Mutations in a minibinder designed against a HicB family antitoxin

The target was a HicB family antitoxin from a type II toxin-antitoxin system of Hyphomicrobiales, possibly a single domain of the full protein. Its binding site comprised an exposed β-strand edge, the neighbouring sheet surface and an adjacent helix. All structures and effects on binding described here were estimated by computation, and none was measured.

Target sequence: MMTRMHCDGHDAIIEFDERANVFHGETIDLRDVITFQASSASDLRQAFAESLEDYFAFCAKLAESAD

Starting binder sequence (89 residues): SIIVMIIPLPDNGVAFREKDENGTLTVIVKKKSPNKFKVTIIPNDDEEPEIFKLTLKEVEELIEELKKASENKYVKEMLDEFLEEVKKL

Modelled complex:
Amino acid sequence: MMTRMHCDGHDAIIEFDERANVFHGETIDLRDVITFQASSASDLRQAFAESLEDYFAFCAKLAESAD
Amino acid sequence: SIIVMIIPLPDNGVAFREKDENGTLTVIVKKKSPNKFKVTIIPNDDEEPEIFKLTLKEVEELIEELKKASENKYVKEMLDEFLEEVKKL
């Protein structure tokens, strides 16, 4: 069963991949696909927060630039 | 840790972004005509973008090379998903 994690108003589904020995997370409440991985649960929470920060900063850059 | 994202873009495009402890990789694909894509590769946020005009087959080959360069199965899976999004443009 997948576990749910919340950060800054967003939710992700978390799973542990026993073969790769890694935690994997994917957001569920955004149209865009954001995933993050880490080797521990505490590192995964940090990766989630960083992924959201990076995502919104990157989207802002894309909106500002004429390609 | 590794962050990987796929972001649809308004101008008939889609972006792939990967970030880890060593840096970032950003690939932006925008469809210009049925078999003509503007592909922008930013090897790290601090580096100059490289811009290419590619066919769909050449985009597929680029993505396959990126998959070969990665040792992370989730990055490879996201690259497959990225190609599928490019094909939907």

In the starting model, the binder's first strand paired with the target edge, with Ile2, Val4 and Ile6 forming backbone hydrogen bonds to target Gln37, Thr35 and Val33, respectively. The intervening side chains and the binder's second strand faced the target helix, while the binder's second helix lay against the target sheet. Each variant was made from, and compared with, the best design so far, termed the reference.

The first variant changed isoleucine 2 to tyrosine and asparagine 72 to serine, and its predicted binding was, in a word, worse. Tyr2 kept the backbone hydrogen bond to target Gln37 and added packing against it. However, Ser72, in a binder loop, no longer made the hydrogen bond that Asn72 had formed with the same glutamine. Later variants lost that bond at no evident cost, so it may not explain the decline.

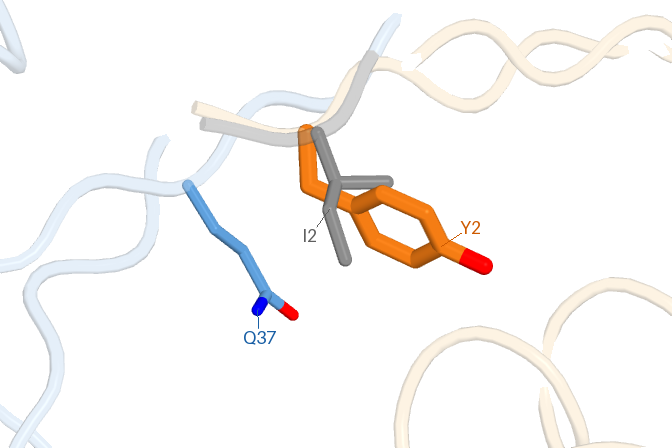
Isoleucine 2 to tyrosine beside target Gln37, with the old side chain in gray, the new one in orange and target residues in blue. The close-ups each come from a single predicted structure, whose polar contacts are dashed; the discussion ignores those that don't recur across predictions.

Next, isoleucine 6 to valine was examined with lysine 30 to arginine. Predicted binding was essentially unaffected. Valine, which also favors strands, preserved the backbone hydrogen bond to target Val33, and position 30, in the binder's third strand, had no consistent target contact with either side chain.

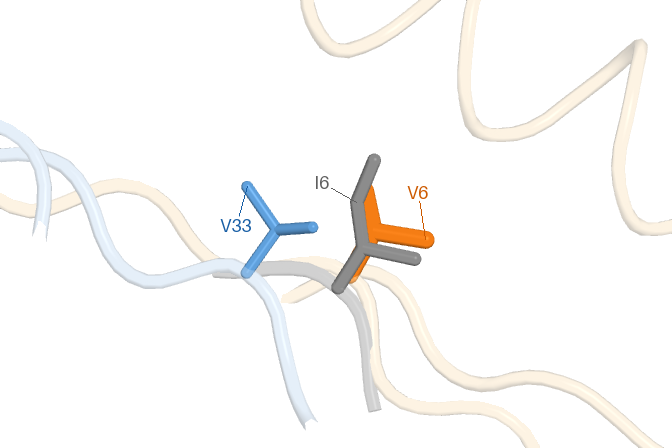
Isoleucine 6 to valine beside target Val33.

When isoleucine 7 to lysine and lysine 19 to arginine were introduced, the modelled complex was about as tight as before. Ile7 had packed against target Asp32, Tyr55 and Phe58. Lys7 left the aromatic rings, lay along Cys59 and Leu62, and formed a salt bridge with Asp32, plausibly an even exchange. In the second strand, Arg19 maintained the salt bridge to target Asp54 and also packed against it.

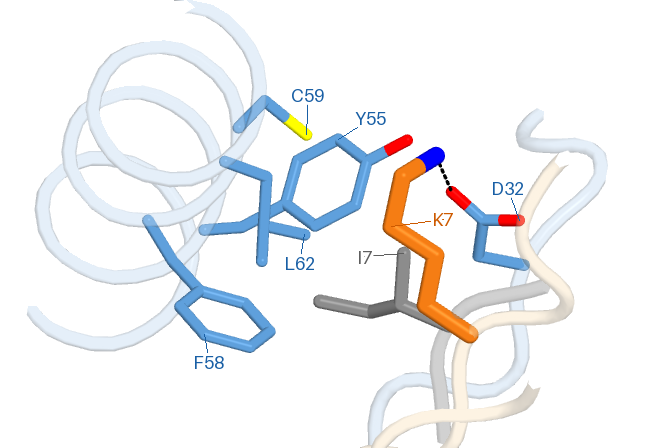
Isoleucine 7 to lysine with target Asp32, Tyr55, Phe58, Cys59 and Leu62.

For methionine 5 to lysine with lysine 19 to aspartate, the predicted result was far worse. The variant could not be placed reliably on the target, so its contacts were unknown. Met5 had packed against target Ile34 and Tyr55, where a charge would probably be costly to bury, and Asp19 put an acid where lysine had paired with target Asp54. Either mutation could have been responsible.

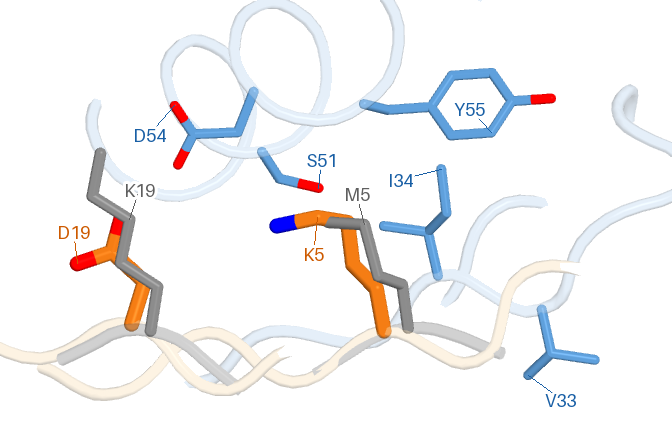
Methionine 5 to lysine and lysine 19 to aspartate, with target Ile34, Asp54 and Tyr55 among the residues drawn.

Valine 4 to serine was examined alongside isoleucine 7 to leucine. Computed binding was little changed. Ser4 retained the backbone pairing with target Thr35 and also hydrogen-bonded to it, while the similarly hydrophobic Leu7 reproduced the packing on Asp32, Tyr55 and Phe58. The bond from binder Asn72 to target Gln37 disappeared without apparent penalty.

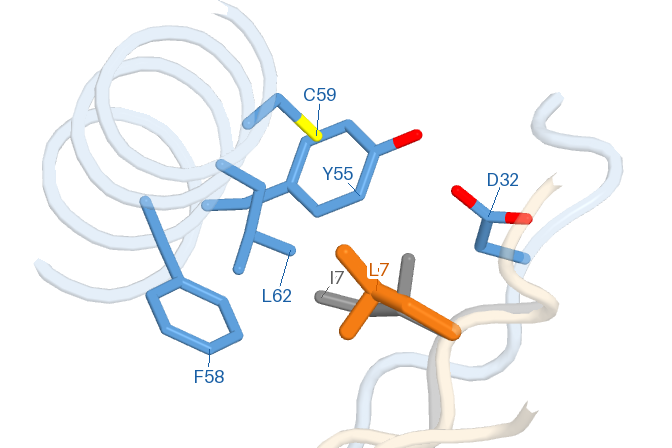
Isoleucine 7 to leucine with target Asp32, Tyr55, Phe58, Cys59 and Leu62.

When proline 8 to lysine and alanine 15 to valine were introduced, the complex was predicted to be much tighter. Pro8, in the first strand, had only grazed target Arg31 and Asp32, whereas Lys8 made a hydrogen bond to Asp32 involving the backbone. Proline lacks an amide hydrogen, so replacing it may have let the strand engage the target further along. Val15 packed on target Phe58 as alanine had, and binder Met5 gained contact with target Asp54. This variant became the reference.

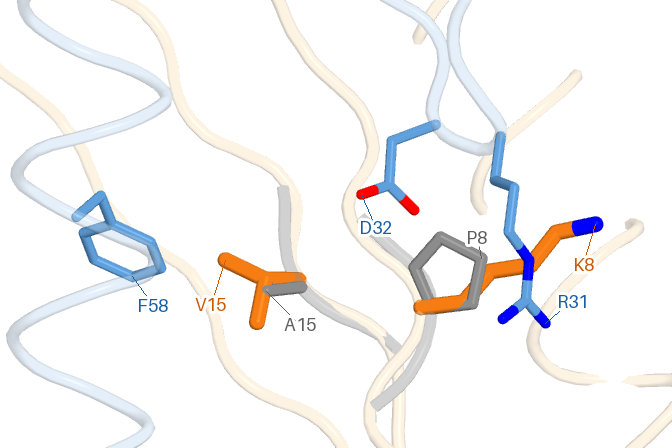
Proline 8 to lysine and alanine 15 to valine with target Arg31, Asp32 and Phe58.

Changing valine 4 to glycine and isoleucine 6 to phenylalanine gave a far worse prediction. Both positions kept their backbone bonds, and Phe6 packed on target Val33, but binder Met78 lost its own contact with that valine. The flexibility of glycine may have destabilized the pairing strand, or the large ring may have crowded out the methionine.

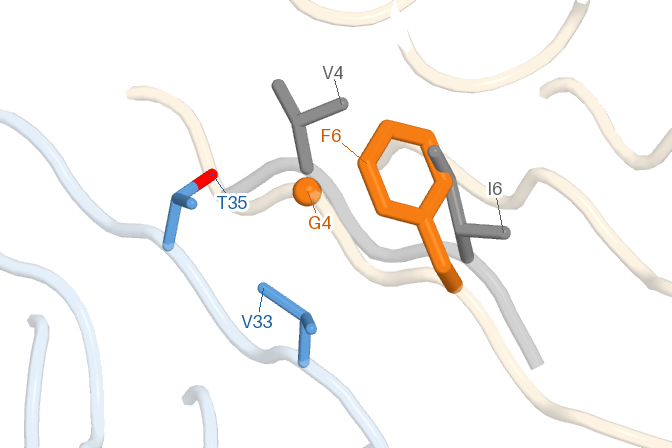
Valine 4 to glycine and isoleucine 6 to phenylalanine with target Val33 and Thr35.

Methionine 5 to arginine was then examined with leucine 9 to tryptophan. Predicted binding was greatly diminished. Arg5 still packed against target Ile34, Asp54 and Tyr55 and added a salt bridge to Asp54, while Trp9 packed on target Leu62, which leucine had scarcely reached. These added contacts did not account for the decline. As with Lys5, partial burial of a charge was a plausible cause, although the bulky tryptophan could not be excluded.

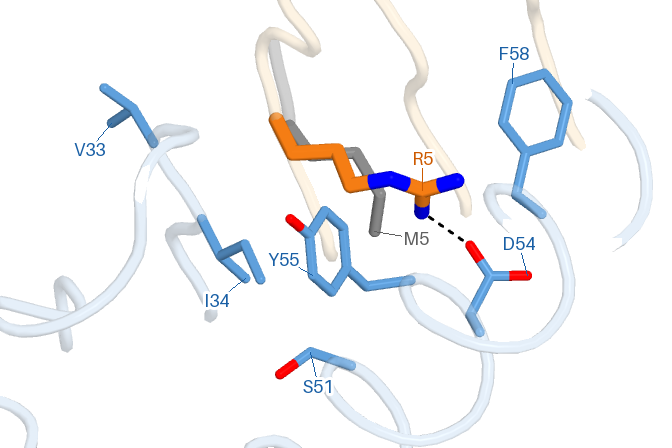
Methionine 5 to arginine among target Val33, Ile34, Ser51, Asp54, Tyr55 and Phe58.

When arginine 17 to tyrosine and lysine 19 to glycine were introduced, the modelled complex was weaker. Both second-strand salt bridges to target Asp54 were lost, with Tyr17 only brushing that residue and Gly19 making no lasting contact. Target Phe58 also lost its packing against position 17 and against Thr26 of the binder's third strand. The binder's grip on the target helix had probably loosened.

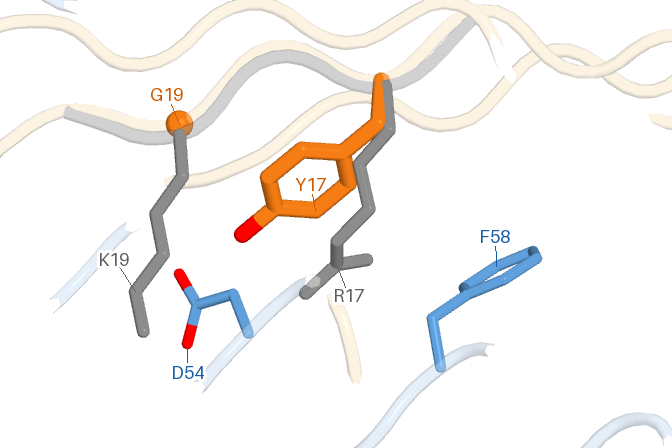
Arginine 17 to tyrosine and lysine 19 to glycine with target Asp54 and Phe58.

The effect of serine 1 to histidine with asparagine 72 to tyrosine was, in brief, unfavorable for predicted binding. The terminal serine had made only marginal contacts, whereas His1 packed on target Ala38 and Ala47 and hydrogen-bonded to Glu50. Binder Tyr74 also gained packing on target Val22, but Tyr72 lost the bond to Gln37 and found no other partner. Both variants that replaced Asn72 fared worse, perhaps because asparagine suited the shape of this loop, though neither changed it alone.

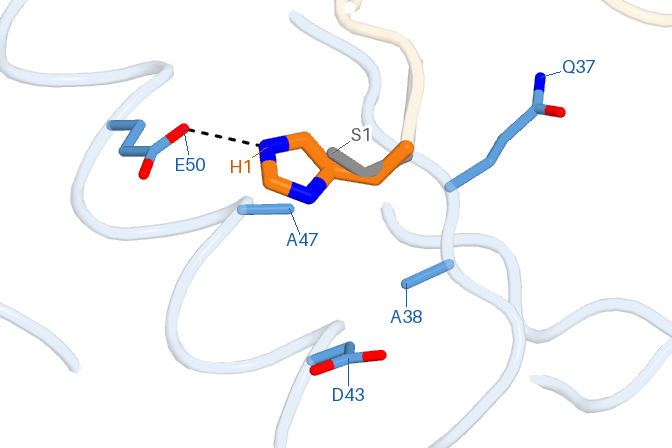
Serine 1 to histidine with target Gln37, Ala38, Asp43, Ala47 and Glu50.

Isoleucine 2 to arginine was examined together with isoleucine 3 to glutamine. Predicted binding was largely unaffected. Arg2 kept the backbone bond to target Gln37, an interaction that needs no particular side chain. Gln3 remained against target Ser51 and exchanged packing on Glu50 for Phe36, suggesting that a neutral polar residue could fit there. Binder Asn72 again lost its bond to Gln37.

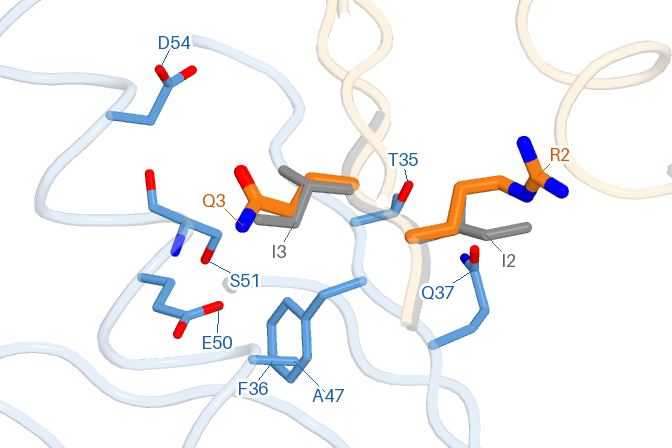
Isoleucine 3 to glutamine and isoleucine 2 to arginine, with target Phe36, Gln37, Glu50 and Ser51 among the residues drawn.

When valine 15 to alanine and tyrosine 74 to phenylalanine were introduced, the computed complex was no different overall. Phe74, in the second helix, lost the hydrogen bond to target Asp17 but kept the packing on Asp17, His24 and Gln37, so the hydroxyl appeared dispensable. Ala15 still contacted target Phe58, while binder Met5 lost contact with Asp54. Tolerance of this return to alanine suggested, without proving, that Lys8 had supplied most of the earlier gain.

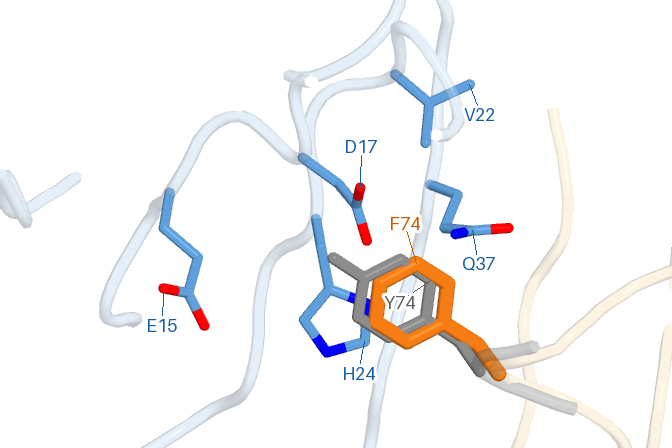
Tyrosine 74 to phenylalanine with target Glu15, Asp17, Val22, His24 and Gln37.

For isoleucine 3 to lysine with arginine 17 to leucine, the predicted outcome was much worse. Lys3 retained the packing on target Glu50 and Ser51 and formed salt bridges with Glu50 and Asp54, and binder Met5 gained contact with Ser51. Leu17 still packed on target Phe58 but could not pair with Asp54, and binder Thr26 lost Phe58. The new salt bridges apparently could not substitute for Arg17, or the lysine carried a cost of its own.

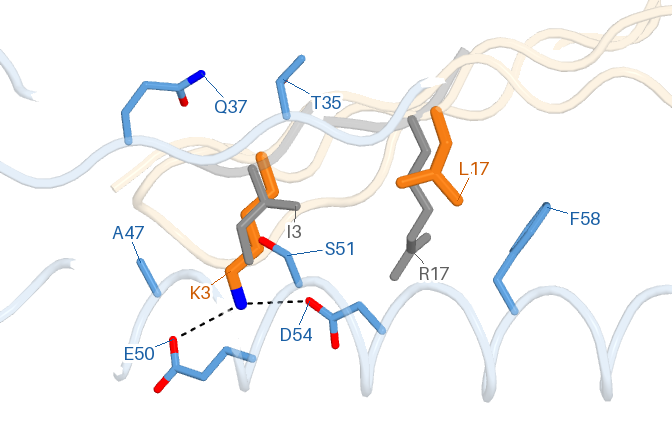
Isoleucine 3 to lysine and arginine 17 to leucine, with target Glu50, Ser51, Asp54 and Phe58 among the residues drawn.

Valine 4 to isoleucine was examined with methionine 78 to valine. Binding was predicted to stay about the same. Ile4 preserved the backbone bonds to target Thr35. The shorter Val78 gave up methionine's packing on target Val33 and only skimmed Thr35, and binder Met5 lost contact with Asp54. Packing by Met78 therefore seemed to contribute little, making its loss a less likely explanation for the Gly4 and Phe6 result.

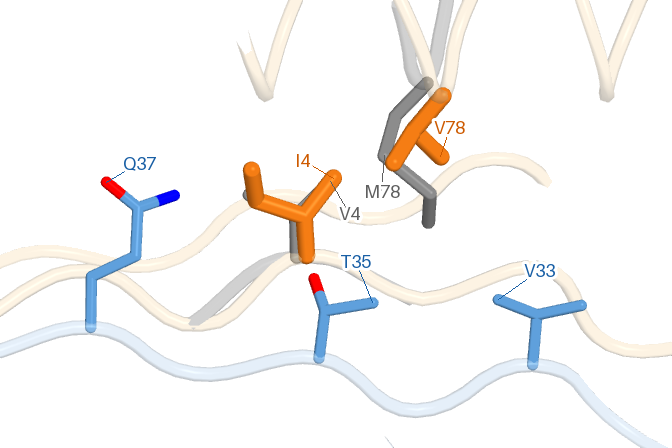
Valine 4 to isoleucine and methionine 78 to valine with target Val33, Thr35 and Gln37.

When arginine 17 to asparagine and glutamate 81 to leucine were introduced, the predicted complex was weaker. The short, neutral Asn17 reached neither target Asp54 nor Phe58, and binder Thr26 again lost Phe58. Leu81 packed on target Val33, which glutamate had hardly touched. Every variant lacking Arg17 had now fared worse, consistent with a need for both its charge and its length, although each carried another mutation.

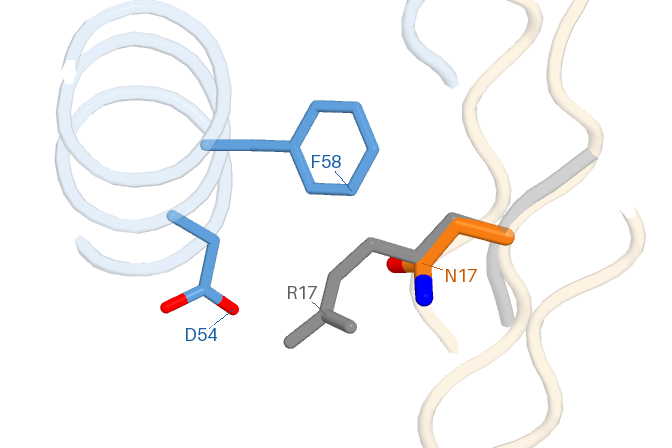
Arginine 17 to asparagine with target Asp54 and Phe58.

Changing lysine 73 to methionine and tyrosine 74 to threonine was, in a word, detrimental in the prediction. Met73 lost the salt bridge to target Asp17 and made no stable contact. Thr74 hydrogen-bonded to target His24 and Gln37 but lacked the tyrosine's broad packing and its bond to Asp17. Since phenylalanine had been tolerated, loss of the ring, the neighbouring charge or both was the likely cause.

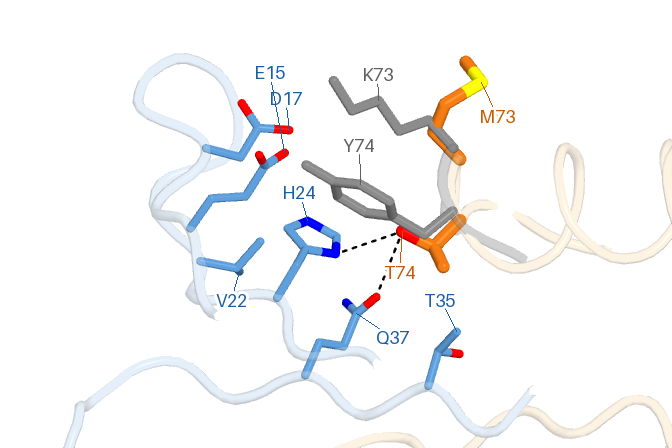
Tyrosine 74 to threonine and lysine 73 to methionine, with target Asp17, His24 and Gln37 among the residues drawn.

Valine 4 to phenylalanine was examined with proline 10 to leucine. Predicted binding was enhanced, and the pose shifted. Val4 had paired with target Thr35, whereas Phe4 packed against Phe36, Glu50, Ser51 and Asp54, roughly where Ile3 had been. The binder strand had slipped by one residue, so that Ile3, Met5 and Ile7 now paired with target Gln37, Thr35 and Val33, and Ile6 packed on Tyr55. Pro10 had made no consistent contact, and Leu10 only grazed target Leu62. The ring may have filled the space between the target strand and helix more fully, but removing the proline may also have permitted the slip. This variant became the reference.

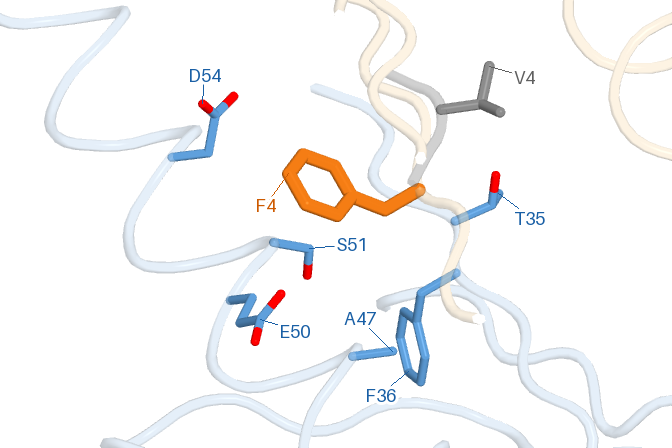
Valine 4 to phenylalanine with target Thr35, Phe36, Ala47, Glu50, Ser51 and Asp54.

When isoleucine 3 to serine and isoleucine 7 to tyrosine were introduced, the modelled complex was weaker. Both positions kept their backbone pairing. Ser3 traded packing on target Gln37 for a hydrogen bond, Tyr7 packed on Val33, and binder Ile6 gained contact with Asp54. Meanwhile, binder Leu9, Asn72 and Met78 lost their contacts with target Arg31, Gln37 and Val33, respectively. As with Phe6 in the earlier register, a large ring opposite Val33 may have crowded the interface, and serine may have supported the strand less well than isoleucine.

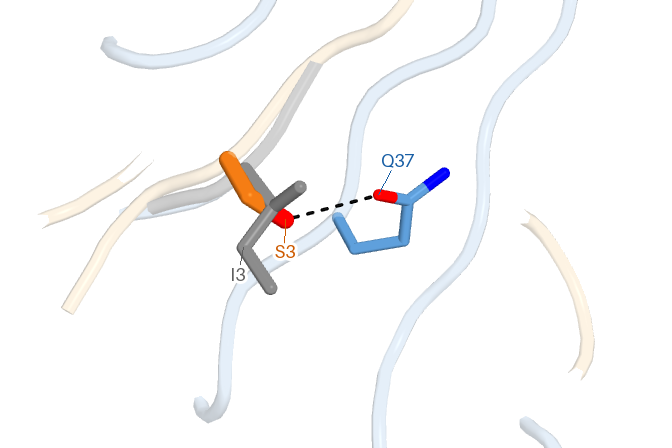
Isoleucine 3 to serine beside target Gln37.

The best design overall carried four mutations: valine 4 to phenylalanine, proline 8 to lysine, proline 10 to leucine and alanine 15 to valine. It was predicted to bind far better than the starting design, and its interface was modelled with confidence.

Final binder sequence: SIIFMIIKLLDNGVVFREKDENGTLTVIVKKKSPNKFKVTIIPNDDEEPEIFKLTLKEVEELIEELKKASENKYVKEMLDEFLEEVKKL

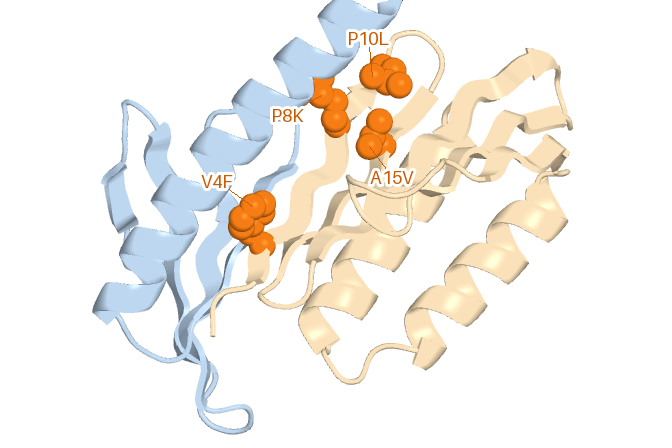
The final complex, with the target in pale blue, the binder in pale orange and side chains that differ from the start as orange spheres.

Taken together, the predictions favored a binder strand paired with target Val33, Thr35 and Gln37, provided in the final design by Ile7, Met5 and Ile3. They favored hydrophobic side chains toward the target helix, with Phe4 against Phe36 and Ile6 against Tyr55. Further along, they favored residues other than proline, with Lys8 forming a salt bridge to target Asp32 and lying along Cys59 and Leu62, and Leu9 packing on Arg31. On the flanks, the preferred arrangement was a long, basic Arg17 spanning target Asp54 and Phe58, a small residue at position 15 and Thr26 beside Phe58, and Lys73 with an aromatic residue at position 74 over target Asp17 and His24. Although the mutations were tested only in pairs, the predictions argued against a charge facing target Ile34 and Tyr55, glycine in the pairing strand, a large ring opposite Val33, and replacement of binder Arg17 or Asn72.